# Point mutations in a nanobody against a Bauldia DUF3572 protein

The target was a DUF3572 domain-containing protein from Bauldia.

Target sequence: MHRRDSSKPAKILDREAAEAVAVAALSFLVSRPEDLSRFFALTGLAIDMIRQTATEPGFLGGVLDFYLGDDRLLTDFAADAGMPPENVAVARHMLDPHGWQA

Starting nanobody sequence: QVQLQESGGGLVQPGGSLRLSCAASGFTFRDNAMYWVRQAPEKGLEWVSTILPRSGTAYYKESVKGRFTVSRDNAKNTLYLQMNSLKPEDAAQYYCATVQWSPGFRRRPYRGQGTQVTVSS

A model of the two together, with the target as the first chain:
Amino acid sequence: MHRRDSSKPAKILDREAAEAVAVAALSFLVSRPEDLSRFFALTGLAIDMIRQTATEPGFLGGVLDFYLGDDRLLTDFAADAGMPPENVAVARHMLDPHGWQA
Amino acid sequence: QVQLQESGGGLVQPGGSLRLSCAASGFTFRDNAMYWVRQAPEKGLEWVSTILPRSGTAYYKESVKGRFTVSRDNAKNTLYLQMNSLKPEDAAQYYCATVQWSPGFRRRPYRGQGTQVTVSS
């Protein structure tokens, strides 16, 4: 049974919670062939590289960046996960607060 | 080449308002999420707001909710931040930002030169 707390999504309080959001987003993405294909085309990744790349610094933040650039995908994930889409934005910045340095 | 140009900063008294603008070029503005981030002296960059590319749905840092409003005009490739009820803690250099993707899962964050917001006590 997939556990979902649709009534009161947990607030993103630390990096570990933000990583959990990103992992859920990745899992949701791989269940959507068209969106996954677009992710591969955009990032230059192949399916067999994800396991290797998933340990790279910034990978999870990058997954969330992909979501934040795609209104439909973001909305669908948030609904499926029982969380407000805002949590994705918070999680993204919790994972990489310095990602905007030039 | 991605270019982001912020404007509209200045000096304001506590409780005052400012409207920042960000002119964007060199990428497909309507297809990209846009962000406002800020940096106070001797502090790191702080996320302020995100606005989604097509819906215009906006998300805010908790401390600015209800006071700041981000918006975008996709026809003019321009991002805005309306800041009301300004507080001394809002004083910072404000940047608009976006992310571009390169092959090999390379994220390229971009931000402009920023515009200074000063709130005098």

All structures and binding outcomes described here were predicted by computation, and none was measured in an experiment.

## 1. R107->Y

With R107->Y in the binder's CDR3, predicted affinity was lower than for the starting nanobody, the first template. The arginine had formed salt bridges with target D65 and D96, despite the nearby positive charge of target R92. The mutant could not be placed reliably, but a neutral tyrosine presumably suited this acidic spot less well.

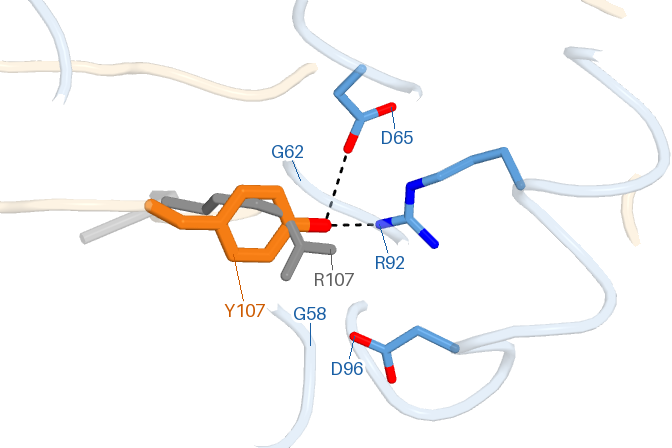
R107->Y near target D65, R92 and D96, with the old side chain gray, the new one orange and target residues blue. In every panel, a dashed line is a polar contact in that particular model; the text follows the consensus of the predictions, so the two can differ.

## 2. Y35->I

The CDR1 mutation Y35->I came out far behind in the prediction. Tyrosine had rested against target H93 and W100, and the isoleucine design had no dependable docking geometry. A short, branched side chain probably could not replace a broad ring against these aromatic partners.

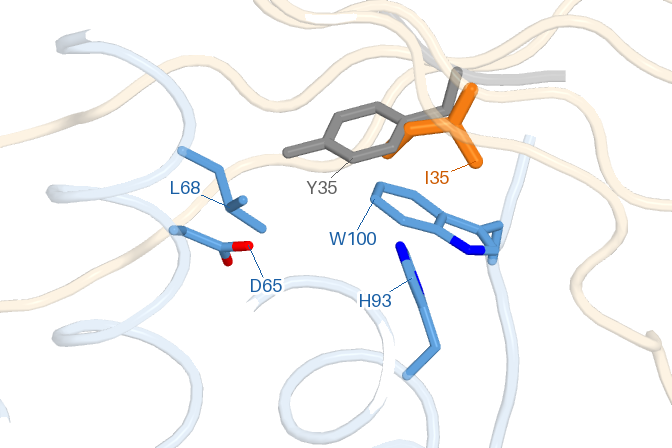
Y35->I beside target D65, L68, H93 and W100.

## 3. W101->E

By the model, W101->E made the nanobody much less likely to bind. This CDR3 tryptophan had covered target L42, T43, G62 and D65. The mutant's placement was uncertain, but glutamate would remove a large nonpolar surface and could bring negative charge close to target D65.

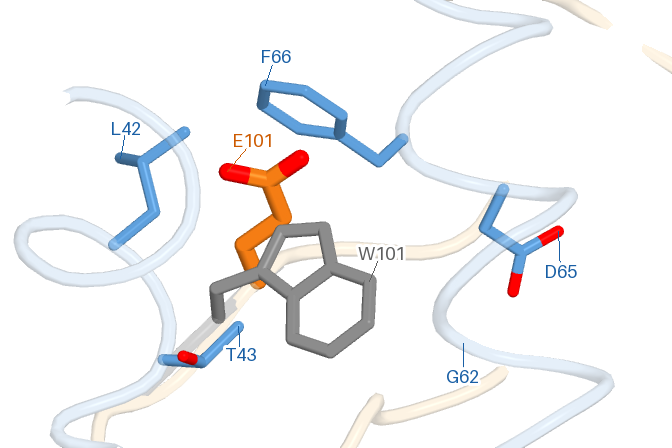
W101->E among target L42, T43, G62, D65 and F66.

## 4. A33->I

A33->I, in CDR1, was predicted to be harmful. Alanine had only grazed target L68 and G69, yet light contact need not mean room for a larger residue. Crowding was a possible cause, although no trustworthy complex emerged to show it.

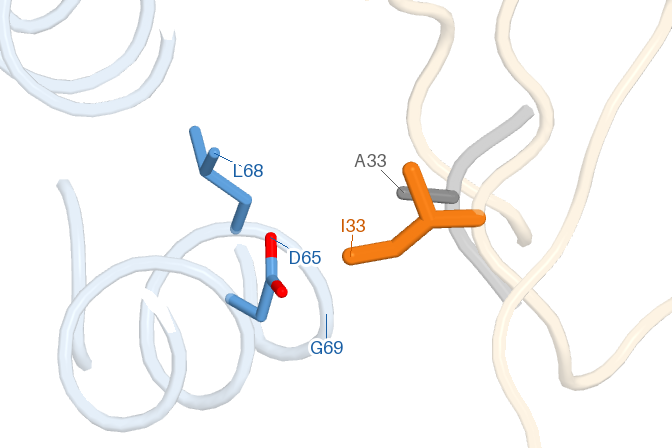
A33->I next to target D65, L68 and G69.

## 5. Y59->E

Predicted affinity was far lower after the CDR2 mutation Y59->E. The tyrosine had lain across target P85, E86 and A89, whereas the mutant found no convincing position. Loss of the ring and repulsion from target E86 were both plausible causes.

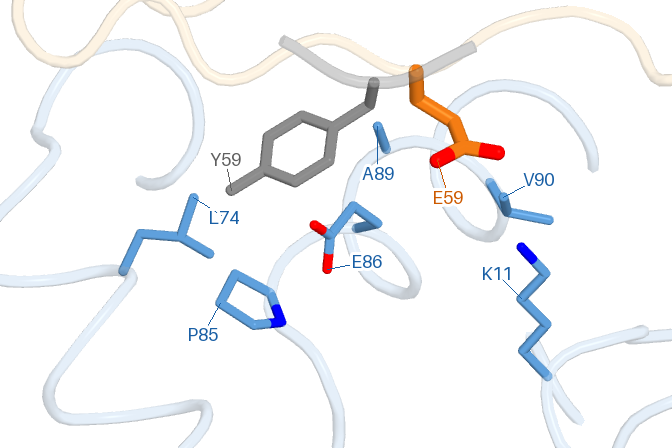
Y59->E with target L74, P85, E86 and A89.

## 6. V99->I

The design carrying V99->I in CDR3 came out behind the template in the prediction. Valine had sat against target W100. Isoleucine adds only a methylene group, so the result suggested a tight space, though the mutant complex was too uncertain to confirm this.

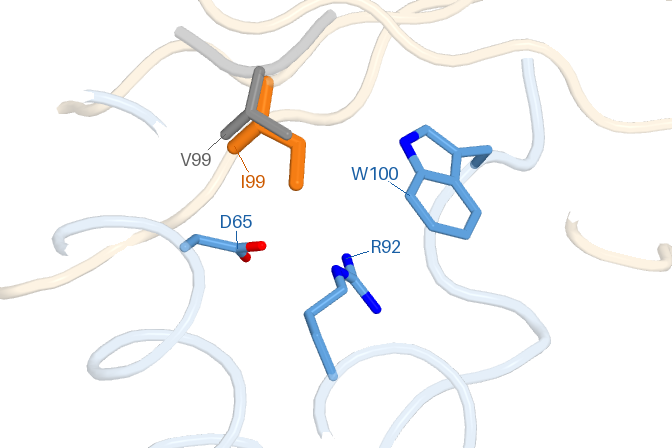
V99->I near target D65, R92 and W100.

## 7. L52->F

L52->F left the nanobody less likely to bind, by the model. In CDR2, leucine had nestled against target L68, D71 and L74. The model did not settle on an arrangement for the mutant, whose rigid ring may have fitted this patch less readily than the smaller leucine.

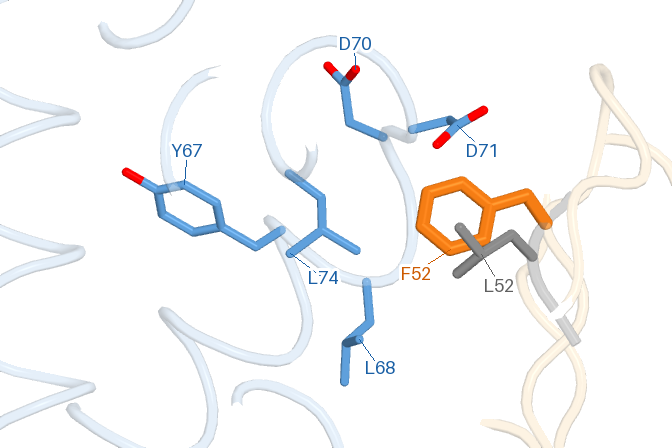
L52->F beside target L68, D71 and L74.

## 8. R106->F

With R106->F in CDR3, predicted affinity was much higher. Arginine had made no lasting contact, but phenylalanine settled against target F39, T43, L45, F59 and G62, a largely nonpolar patch well suited to an aromatic ring.

Binder F105 had previously occupied that patch. It lost its contact with target F39, and both it and binder G104 lost their backbone hydrogen bonds to target T43. Meanwhile, binder Y35 gained a hydrogen bond to target D65, and binder W101 reached target F66. The loop apparently rearranged around a better hydrophobic anchor. This design became the template.

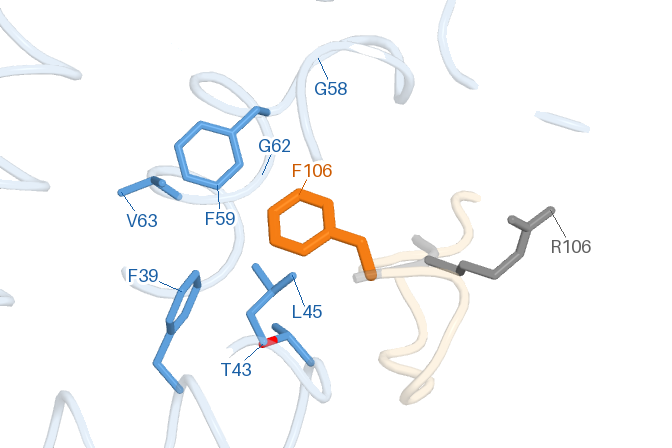
R106->F among target F39, T43, L45, F59 and G62.

## 9. Y35->M

On the new template, Y35->M was predicted to be very harmful. The CDR1 tyrosine had hydrogen-bonded to target D65 while touching target L68 and W100. The methionine design gave no reliable complex. Like isoleucine, methionine lacks both the ring and the hydroxyl, suggesting that hydrophobicity alone was insufficient here.

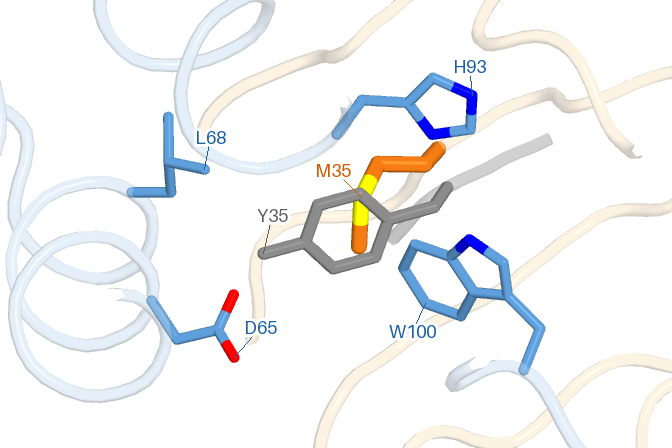
Y35->M with target D65, L68, H93 and W100.

## 10. F106->G

F106->G fell far behind in the prediction. Phenylalanine had filled the patch around target F39, L45 and F59, where glycine kept no steady contact. Together with the arginine comparison, this indicated that the ring itself mattered, beyond the removal of a charge from CDR3.

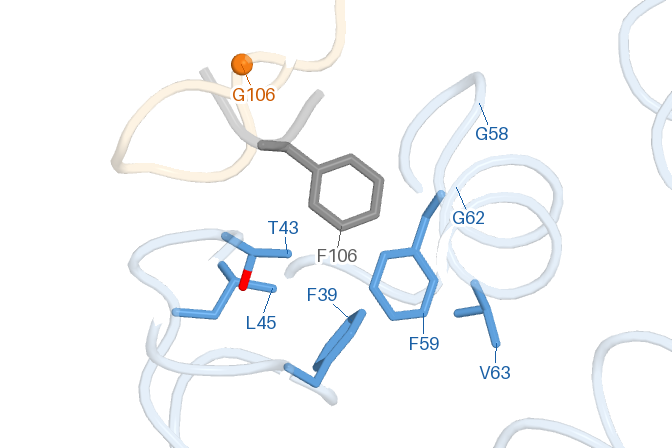
F106->G facing target F39, T43, L45, F59 and G62.

## 11. W101->N

The model rated W101->N much less likely to bind. Tryptophan had spanned target L42, T43, G62, D65 and F66, of which the small, polar asparagine retained only L42. Binder Y35 also lost its hydrogen bond to target D65. Binder F106 ceded target F39 and T43 to binder F105, and binder G104 regained its backbone bond to target T43. The tryptophan thus seemed to support the new CDR3 arrangement as well as making its own contacts.

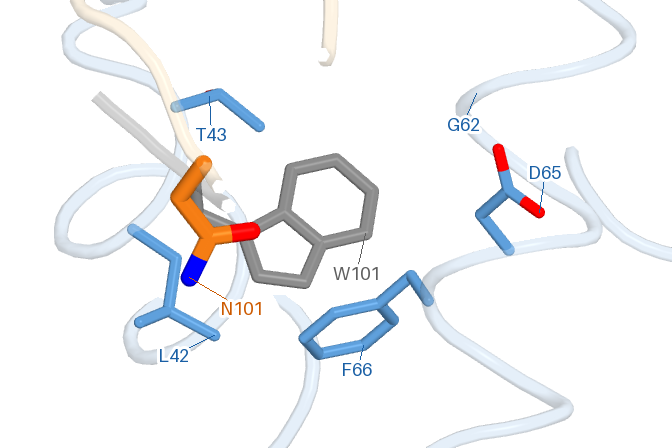
W101->N near target L42, T43, G62, D65 and F66.

## 12. A58->T

Predicted affinity was lower for A58->T in CDR2. Neither residue touched the target consistently, so direct contacts did not explain the result. Target D65 lost its hydrogen bond from binder Y35 and its packing against binder R107, which hinted at an indirect shift.

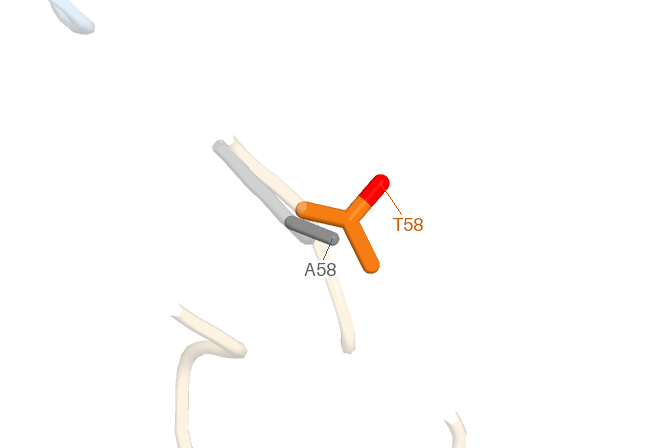
A58->T, with no target residue close enough to be drawn.

## 13. Y59->R

Y59->R was predicted to be strongly harmful. In this template, the CDR2 tyrosine had leaned on target L74, P85 and E86. Arginine could in principle pair with target E86, but no credible binding mode emerged. Since both charges had now fared badly, the site appeared to prefer a neutral ring.

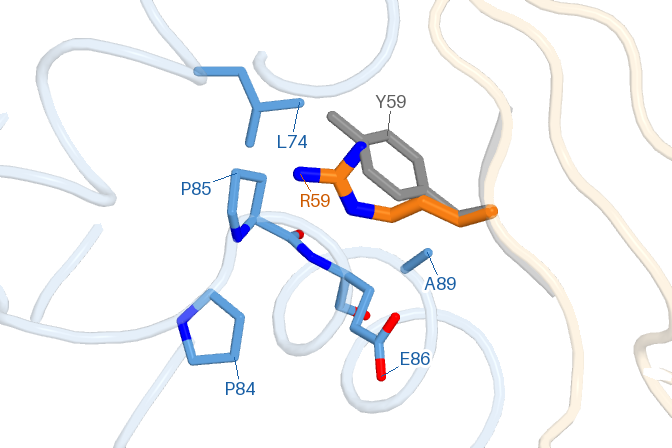
Y59->R, with the variant laid onto the earlier design's pose, near target L74, P85, E86 and A89.

## 14. V99->N

The CDR3 mutation V99->N gave a much lower predicted affinity. Valine had contacted target D65 and W100, while the mutant's orientation remained unresolved. Asparagine is similar in size but polar, so this result and that for isoleucine pointed to a need for a compact, nonpolar side chain.

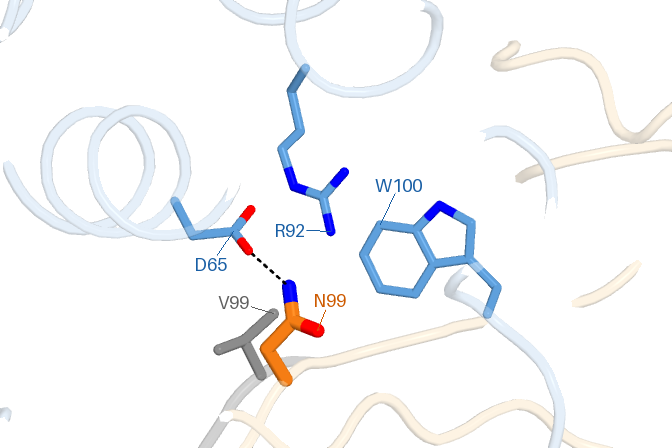
V99->N beside target D65, R92 and W100.

## 15. Y59->F

Y59->F came out ahead in the prediction. Phenylalanine kept the tyrosine's contacts with target L74, P85 and E86 and added target A89. Elsewhere, binder R54 gained a backbone hydrogen bond to target D71, while binder R107 stopped packing against target D65. Removing the hydroxyl may have let the ring sit more snugly on this mostly nonpolar surface. The mutation joined R106->F in the template.

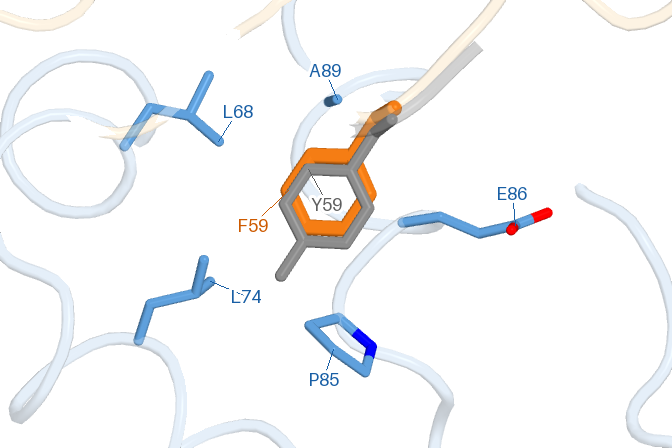
Y59->F with target L68, L74, P85, E86 and A89.

## 16. T50->H

After T50->H in CDR2, the nanobody was far less likely to bind, by the model. Threonine had merely brushed target A89, and the mutant could not be docked with confidence. The contacts explained little, although the bulkier histidine may have lacked room.

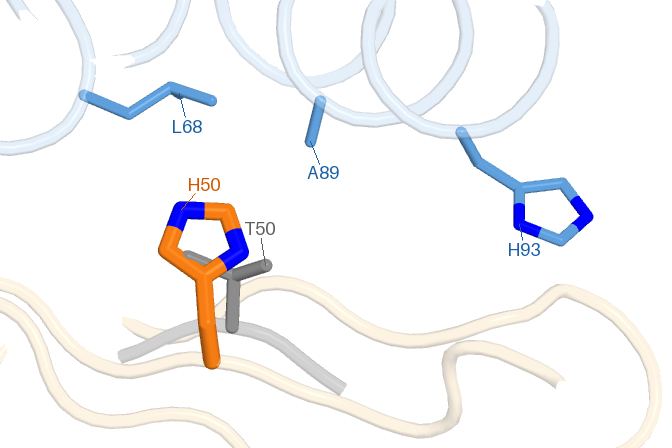
T50->H near target L68, A89 and H93.

## 17. P109->K

P109->K, in CDR3, was predicted to be helpful. Lysine preserved the proline's contacts with target G99 and W100, formed a salt bridge with target D96 and hydrogen-bonded to the backbone of target H98. Binder K109 and R111 also made backbone-to-backbone hydrogen bonds with target Q101, perhaps because replacing proline freed the main chain and supplied an amide hydrogen.

These gains apparently outweighed the like charge of nearby target R92 and the lost contact between binder V37 and target W100. The mutation was carried into the template.

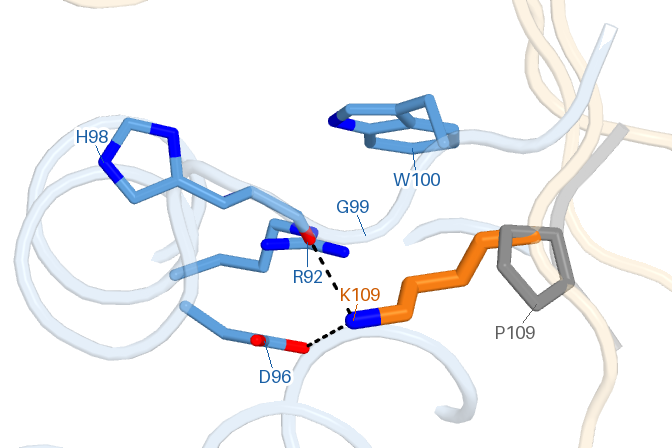
P109->K beside target R92, D96, H98, G99 and W100.

## 18. A33->I

Repeated on the updated template, A33->I came out far behind in the prediction. Both alanine and isoleucine touched target L68, but binder L52 lost contact with target L74, and binder R54 lost its backbone hydrogen bond to target D71. Extra bulk in CDR1 probably disturbed the neighboring CDR2, consistent with the earlier result for this mutation.

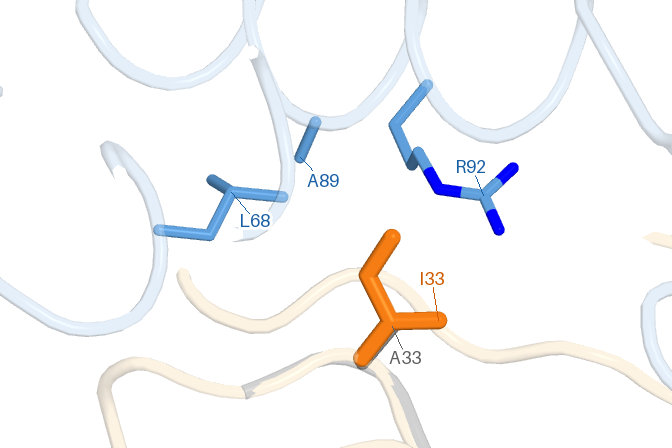
A33->I, with the old binder laid onto the new pose, near target L68, A89 and R92.

## The final design and what the target favors

The best design combined Y59->F/R106->F/P109->K, and its predicted affinity was much higher than that of the starting nanobody. Its interface was modelled with confidence.

Final sequence: QVQLQESGGGLVQPGGSLRLSCAASGFTFRDNAMYWVRQAPEKGLEWVSTILPRSGTAFYKESVKGRFTVSRDNAKNTLYLQMNSLKPEDAAQYYCATVQWSPGFFRRKYRGQGTQVTVSS

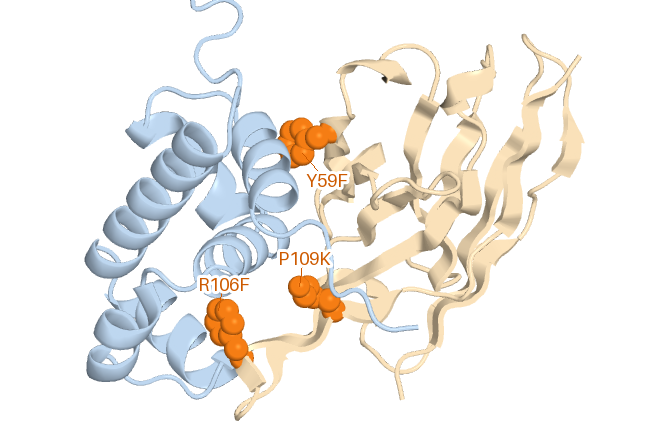
The final complex, with the target pale blue, the binder pale orange and the side chains that differ from the start as orange spheres.

The predictions favored an interface carried by aromatic side chains. Binder F106, the largest gain, covered the nonpolar patch around target F39, L45 and F59, while binder W101 spanned target L42, D65 and F66. Binder position 35 did best with tyrosine, which offered a ring to target H93 and W100 and a hydroxyl to target D65. Binder position 59 preferred phenylalanine against target L74, P85 and A89.

Positive charge was favored at binder R107, paired with target D65 and D96, and at binder K109, which reached target D96 and made backbone contact with the target's C-terminal loop.

The predictions argued against replacing the aromatic anchors with charged, small or aliphatic residues, and against adding bulk at binder A33, T50, L52 or A58. At binder position 99, they favored a compact valine against target W100 over either a larger or a polar side chain.